# What does this Knr4/Smi1-like domain ask of a small helical binder?

Target, a Knr4/Smi1-like domain-containing protein from Actinoplanes (possibly one domain of it): MNGDWAARLKNATSRATFPYEVDEQQVGPPAPDLDRTMPWMPDDLITLFREVGPISLPDIGNGYFLYPPTPVDRPDRLDDAEIVVFGSNGGGDQYVRTLADGRVLRLQGLAYIDGVFVSNDVGAERVGDDLAYFLDRLVVAVEAFADHGHVTDL

Starting binder, a minibinder of 92 residues: MSKEKKKALKAAKELKKAFRSDVDVEEHLEAIEEFLEVLEEYGLVEEYKEDYEELKEIYEEAKQNPDPAEFIREKRREVYNLANDFMWKIAA

Modelled complex:
Amino acid sequence: MNGDWAARLKNATSRATFPYEVDEQQVGPPAPDLDRTMPWMPDDLITLFREVGPISLPDIGNGYFLYPPTPVDRPDRLDDAEIVVFGSNGGGDQYVRTLADGRVLRLQGLAYIDGVFVSNDVGAERVGDDLAYFLDRLVVAVEAFADHGHVTDL
Amino acid sequence: MSKEKKKALKAAKELKKAFRSDVDVEEHLEAIEEFLEVLEEYGLVEEYKEDYEELKEIYEEAKQNPDPAEFIREKRREVYNLANDFMWKIAA
Repeated sequence: MNGDWAARLKNATSRATFPYEVDEQQVGPPAPDLDRTMPWMPDDLITLFREVGPISLPDIGNGYFLYPPTPVDRPDRLDDAEIVVFGSNGGGDQYVRTLADGRVLRLQGLAYIDGVFVSNDVGAERVGDDLAYFLDRLVVAVEAFADHGHVTDL
Repeated sequence: MSKEKKKALKAAKELKKAFRSDVDVEEHLEAIEEFLEVLEEYGLVEEYKEDYEELKEIYEEAKQNPDPAEFIREKRREVYNLANDFMWKIAA
């Protein structure tokens, strides 16, 4: 992760302009006192929300939302793999982080039943080898929109 | 901007909000229907014909699908993107 990506994200968010009225675009505020909502919550996710905070960009690109995971009694699963849901895009695709190896996946159109997303080898796409890589992609997507009007399908 | 386009822009924003949300399929379908009706009522169908026909096809297929909720869940991103496209084109 670029050491200044949060500053880049805030700057790019503030530069975005629209020919129509938009909802509030928000990065943060940080939640330095945020406790883990679940004992298995990965350190990289809690650090993100403590140091940067939630991200809500409903009108930039195809919409990007990162938020502290909702408490559950056991980890969600993608098929047999344990995951944590930490965000979504504007079309309702879910951003999830695998517990075993920290990859970030985008889930599109999957049924969610009793804590399990059912993929059957479709509708799950890796969007980052880790959280830092995904966040760099997010910053680039927001910058591309703010500077060029390009909508990145992330 | 004409008052017709202001109405259409407002309806496109409501469609976008509906598809950003995890609501019942009936609310998703109602949002599509209401937006299509605004375009028809205010004479904007021909101006945005290609996008109108794409959205209408999604709506009609959903209505005929034996599992509309599953169909719409798979189409949520496409409808959201269409709503964005309408907003940009109408406001241009």

Where does the binder sit? It lies against target loops at Thr17–Asp23, Pro58–Asn62, Gly90–Gly91 and Gln108–Ala111, along with strand residues such as Phe65, Asn89, Asp93 and Arg106, and Phe145 on a helix. The surface mixes exposed backbone, acidic side chains and an aromatic patch around Tyr20.

What does the binder bring to it? Its first and fourth helices do the work. On helix 1, Leu9 rests against target Tyr20, while Lys13, Lys16 and Arg20 face target acids. On helix 4, Arg73, Arg77 and Tyr80 reach the glycine-rich loops, and Met87, Trp88 and Ala91 cover the patch around Tyr20.

No laboratory measurements were used: the structures and the binding outcomes are all computed predictions. Each step below is compared with the template, meaning the best design so far.

## 1. Positions 77 and 81

What if helix 4 takes leucine in place of Arg77 and aspartate in place of Asn81? The pair is favored by the calculation and becomes the template. Arg77 had salt bridges with target Asp93 and Asp153 and a hydrogen bond to Gln108, but sat close to the like-charged Arg106. Leu77 packs on Asn62, Asn89 and Gly91 instead. Residue 81 only grazes Asn62 either way. Nearby, binder Arg76 gains a hydrogen bond to the backbone of Gly91. Relief from the like charge may help, though the two swaps were not separated.

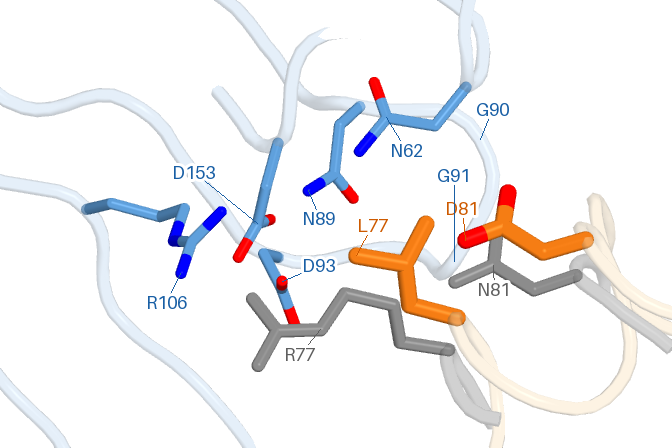
Leucine in place of Arg77 and aspartate in place of Asn81, with the old side chains gray, the new ones orange and target residues including Asn62, Asp93, Arg106 and Asp153 blue. Dashes in these pictures mark polar contacts in a single prediction; the text counts only contacts that most of the models share.

## 2. Positions 24 and 80

Can threonine replace both Asp24, in a loop, and Tyr80, on helix 4? The double swap is far inferior by the score, so the template stays. Tyr80 hydrogen-bonds to the backbone of target Pro58 and packs on Asn62 and Gly90; Thr80 keeps only the packing on Asn62. Binder Lys16 also loses its salt bridge with Asp59, despite small gains elsewhere. Residue 24 has no steady contact before or after. The lost polar contacts probably matter, but the pair leaves the blame shared.

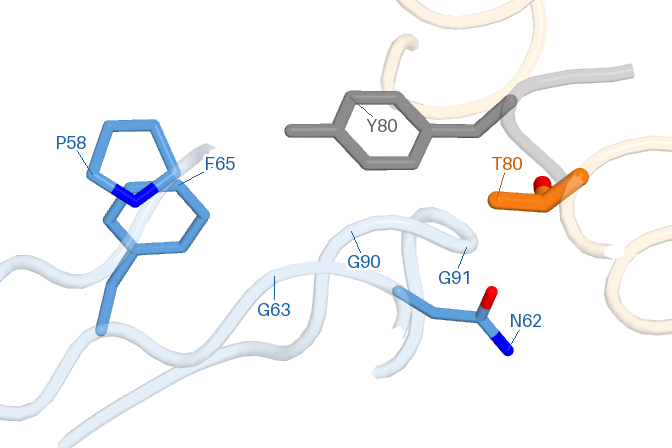
Threonine in place of Tyr80, near target Pro58, Asn62 and Gly90.

## 3. Position 80

And asparagine in place of Tyr80, on its own? This is a better predicted binder, and it becomes the template. The tyrosine's hydrogen bond to the backbone of Pro58 gives way to one from Asn80 to the backbone of Asn62, and the packing on Gly90 remains. Binder Arg20 now packs on Gly90 as well. A likely reason is that asparagine is compact yet still polar enough to bond with the exposed loop backbone.

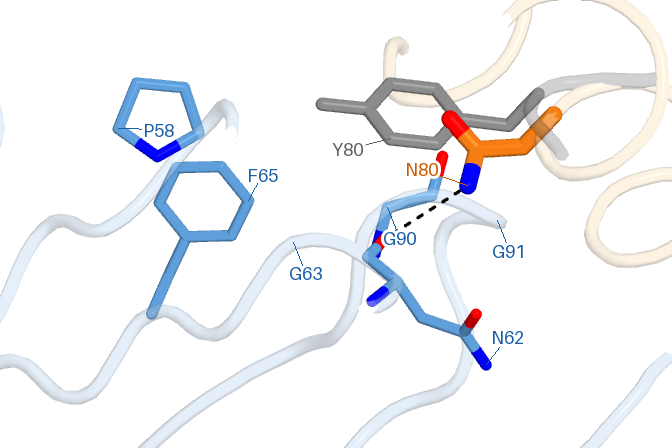
Asparagine in place of Tyr80, near target Pro58, Asn62 and Gly90.

## 4. Positions 22 and 34

What follows from histidine in place of Asp22, in the loop after helix 1, and asparagine in place of Glu34, on helix 2? Together they are disfavored by the calculation, and the template is kept. Asp22 has no steady contact, whereas His22 brushes target Gly92 and Gln94. Residue 34 stays clear of the target throughout. The contacts do not explain the loss, and the pair does not show which swap causes it.

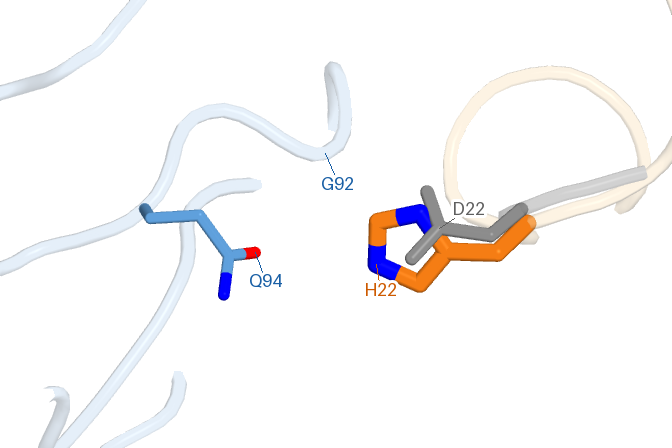
Histidine in place of Asp22, with target Gly92 and Gln94.

## 5. Positions 20 and 76

How does the interface take serine in place of Arg20 and histidine in place of Arg76? The result is a much poorer predicted binder; the template does not change. In the template, Arg20 forms a salt bridge with target Asp23 and packs on Phe65 and Gly90, while Arg76 hydrogen-bonds to the backbone of Gly91 and packs there. The model of the variant is too uncertain to read new contacts from. Serine is short and uncharged, so it cannot replace the salt bridge, which may be part of the cost.

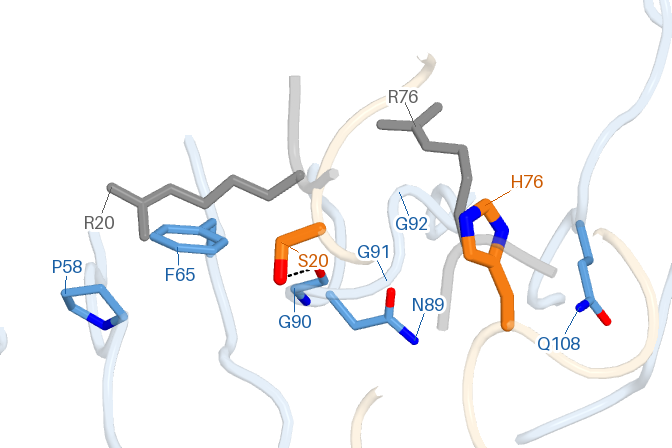
Serine in place of Arg20 and histidine in place of Arg76, near target residues including Phe65, Gly90 and Gly91.

## 6. Positions 74 and 83

Suppose helix 4 carries leucine in place of Glu74 and isoleucine in place of Ala83. The pair is superior by the score and becomes the template. Residue 74 had a hydrogen bond from its own backbone to target Gln108; Leu74 merely skims Gln108 and Gly109. Residue 83 has no steady contact in either version. Binder Arg73, meanwhile, adds packing on Ala111. These modest changes do not fully account for the gain, and neither swap can claim it alone.

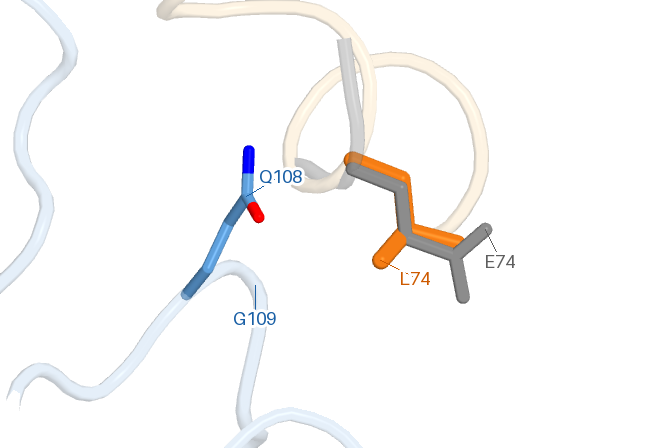
Leucine in place of Glu74, with target Gln108 and Gly109.

## 7. Position 92

Does valine in place of Ala92, at the chain's end, change anything? By the score it is level with the template, which therefore stays. Ala92 has no steady contact, while Val92 packs on target Pro19. One added nonpolar contact at the edge seems to be worth little here.

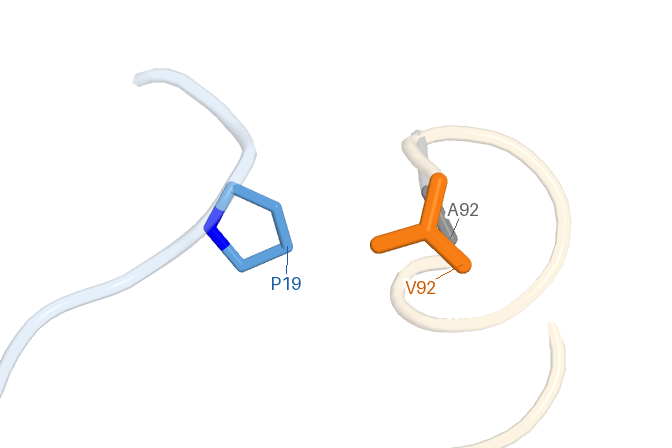
Valine in place of Ala92, with target Pro19.

## 8. Position 22

What does histidine in place of Asp22 do by itself? It is inferior by the score, and the template holds. Asp22 now lightly touches target Gln94, and His22 has no steady contact at all. So slight a contact is a thin explanation, but the swap is unfavorable without any partner.

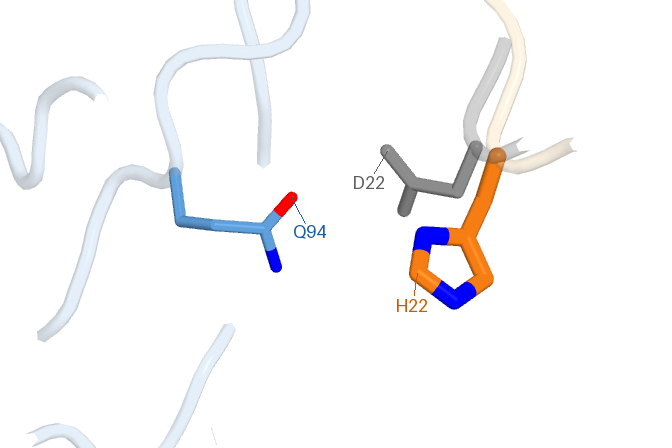
Histidine in place of Asp22, with target Gln94.

## 9. Positions 77 and 92

Are methionine in place of Leu77 and glycine in place of Ala92 tolerated together? The calculation rates the pair about equal to the template, which is retained. Met77 packs on the same target residues as Leu77, Asn62 and Gly91, and residue 92 has no steady contact either way. Leucine and methionine are both flexible and nonpolar, which plausibly makes them interchangeable here.

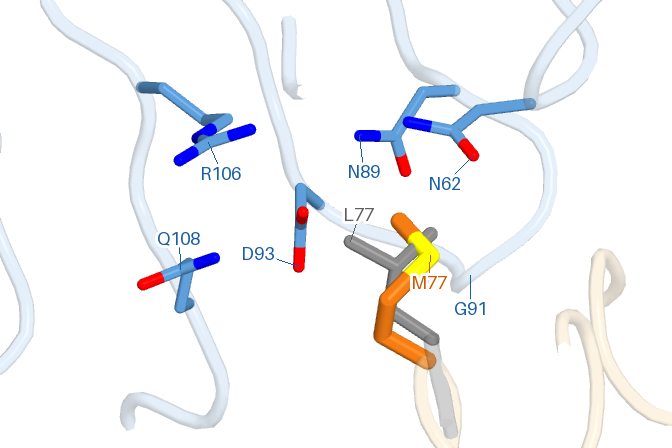
Methionine in place of Leu77, near target residues including Asn62, Asn89 and Gly91.

## 10. Position 84

Is there room for tryptophan in place of Asn84, on helix 4? The swap is strongly disfavored by the calculation, leaving the template as it was. Asn84 just reaches target Gly61. With tryptophan, no binding arrangement is predicted with confidence, so its contacts cannot be judged. The side chain is far larger than asparagine, and crowding against the nearby loop is a reasonable suspicion.

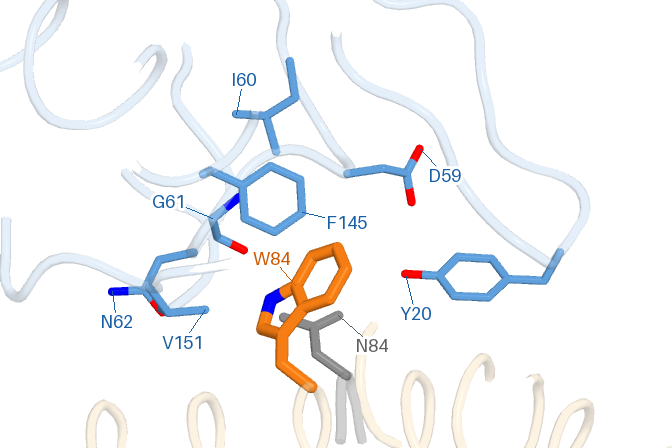
Tryptophan in place of Asn84, near target residues including Asp59, Gly61 and Asn62.

## 11. Positions 22 and 80

What about histidine in place of Asp22 together with valine in place of Asn80? This is a far poorer predicted binder, and the template stands. Asn80 hydrogen-bonds to the backbone of target Asn62 and packs on Gly90; Val80 only packs on Asn62. Binder Lys16 loses its hydrogen bond to the backbone of Pro58, and Arg73 its packing on Ala111. His22 alone costs less than this, so valine probably adds to the loss, perhaps because it cannot supply a side-chain hydrogen bond.

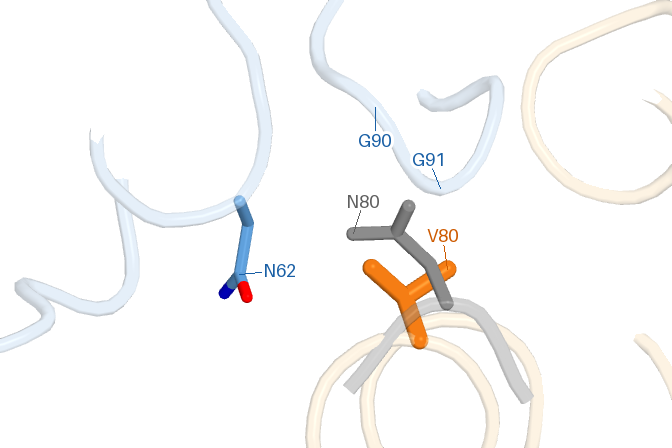
Valine in place of Asn80, with target Asn62, Gly90 and Gly91.

## 12. Positions 22 and 54

Does histidine in place of Asp22 fare differently beside lysine in place of Glu54, on helix 3? The pair is inferior by the score, so the template is unchanged. His22 now packs on target Gly92 and Gln94, where Asp22 made only a glancing contact with Gln94. Residue 54 never meets the target. More contact at position 22 thus comes without a predicted benefit, and the contacts do not say why.

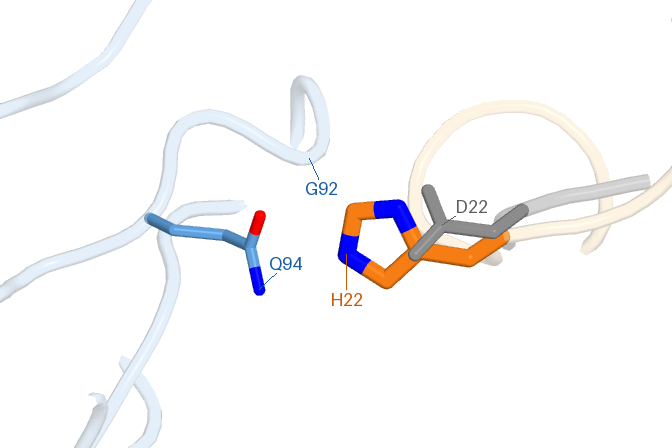
Histidine in place of Asp22, with target Gly92 and Gln94.

## 13. Positions 9 and 77

Can tyrosine in place of Leu9, on helix 1, go with isoleucine in place of Leu77, on helix 4? The calculation disfavors the pair heavily, and the template remains. Leu9 packs on target Tyr20, and Leu77 on Asn62 and Gly91. The variant gives no trustworthy pose to compare. Both newcomers are largely nonpolar, so side-chain shape may matter more than polarity here, but the two effects cannot be told apart.

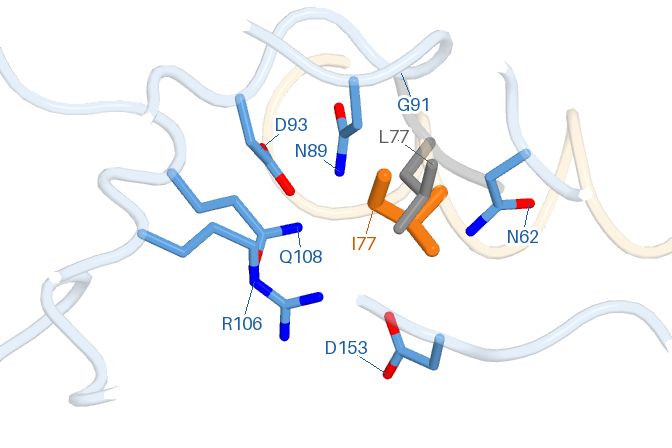
Isoleucine in place of Leu77, near target residues including Asn62, Asn89 and Gly91.

## 14. Positions 16 and 73

What happens with asparagine in place of Lys16 and glutamate in place of Arg73? The outcome is far inferior by the score, and the template is kept. Lys16 pairs with target Asp59 and hydrogen-bonds to the backbone of Pro58. Arg73 hydrogen-bonds to the backbone of Gly109 and packs on Gly109 and Ala111. The variant's pose is unreliable, but asparagine has no charge to offer Asp59, which may explain part of the loss.

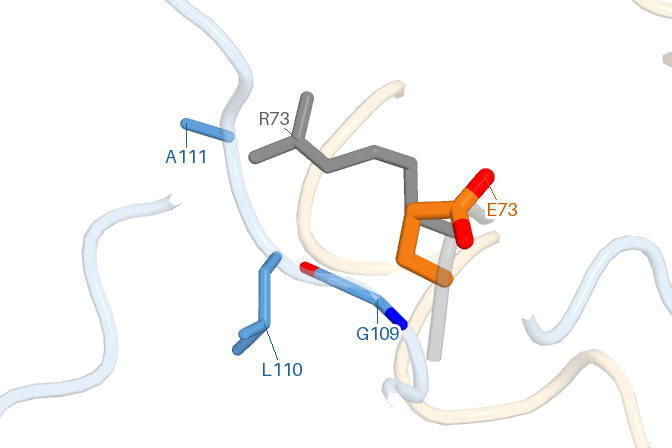
Glutamate in place of Arg73, laid onto the earlier design's pose, with target Gly109, Leu110 and Ala111.

## 15. Positions 9 and 13

And if helix 1 turns acidic, with aspartate in place of Leu9 and glutamate in place of Lys13? It is a much poorer predicted binder; the template carries on. Leu9 packs on the ring of target Tyr20, and Lys13 hydrogen-bonds to the backbone of Glu21. No dependable pose emerges for the variant. Placing negative charge near the acidic Glu21 is probably unfavorable, though the share of each swap is unknown.

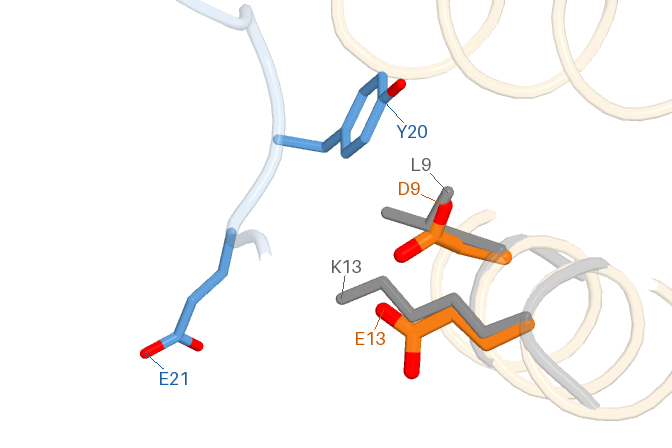
Aspartate in place of Leu9 and glutamate in place of Lys13, laid onto the earlier design's pose, with target Tyr20 and Glu21.

## 16. Positions 22 and 73

How do phenylalanine in place of Asp22 and histidine in place of Arg73 perform? Strongly disfavored by the calculation, they leave the template in place. Phe22 packs on target Gly92 and Gln94, more than Asp22 manages. His73 still packs on Gly109 but loses the hydrogen bond to its backbone and the packing on Ala111. The shorter histidine may reach this loop less well, yet Phe22 could share the blame.

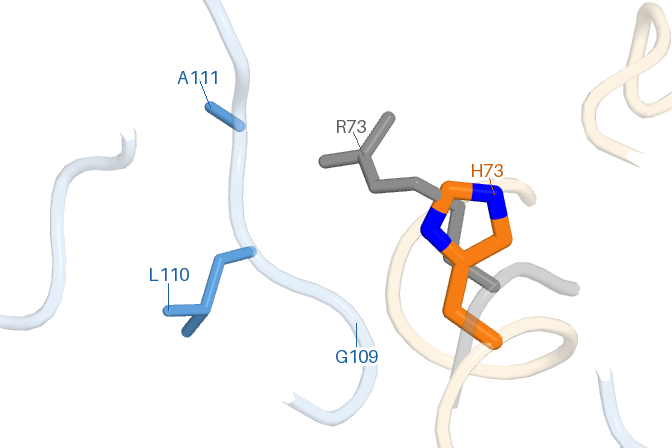
Histidine in place of Arg73, with target Gly109, Leu110 and Ala111.

## The overall best

Which design comes out ahead? The template set at step 6 does, and it is a far better predicted binder than the start. It carries Leu74, Leu77, Asn80, Asp81 and Ile83.

Best design: MSKEKKKALKAAKELKKAFRSDVDVEEHLEAIEEFLEVLEEYGLVEEYKEDYEELKEIYEEAKQNPDPAEFIRLKRLEVNDLINDFMWKIAA

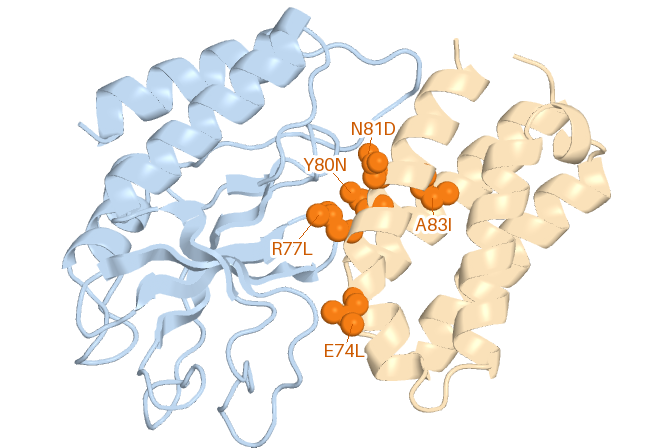
The whole final complex, with the target pale blue, the binder pale orange and the side chains that differ from the start shown as orange spheres.

## What does this target want from a binder?

Which positions carry the predicted interface? On helix 1, the predictions favor nonpolar Leu9 against target Tyr20, and basic Lys13, Lys16 and Arg20 near Glu21, Asp59 and Asp23. Every swap tried at these four positions lost heavily, but always in a pair, so the individual costs are unknown.

What should helix 4 offer? Arg73 and Arg76 suit the exposed backbone of Gly109 and Gly91, though again their replacements were tested only alongside other swaps. Position 77 favors a flexible nonpolar side chain: leucine and methionine score alike, while isoleucine failed in company with Tyr9. Position 80 gives the clearest lesson, since asparagine alone improved on tyrosine. Threonine and valine, each tested in a pair, lost the side-chain hydrogen bond and scored far worse. Met87, Trp88 and Ala91 cover the patch around Tyr20 in the model, but no swap tested them.

What should be avoided? The predictions advise against tryptophan at position 84 and histidine at position 22, where aspartate is preferred for reasons the contacts do not reveal. Acidic side chains at positions 9, 13 and 73 also look unwise, with the same doubt about pairs. Position 92 appears tolerant, so effort is better spent elsewhere.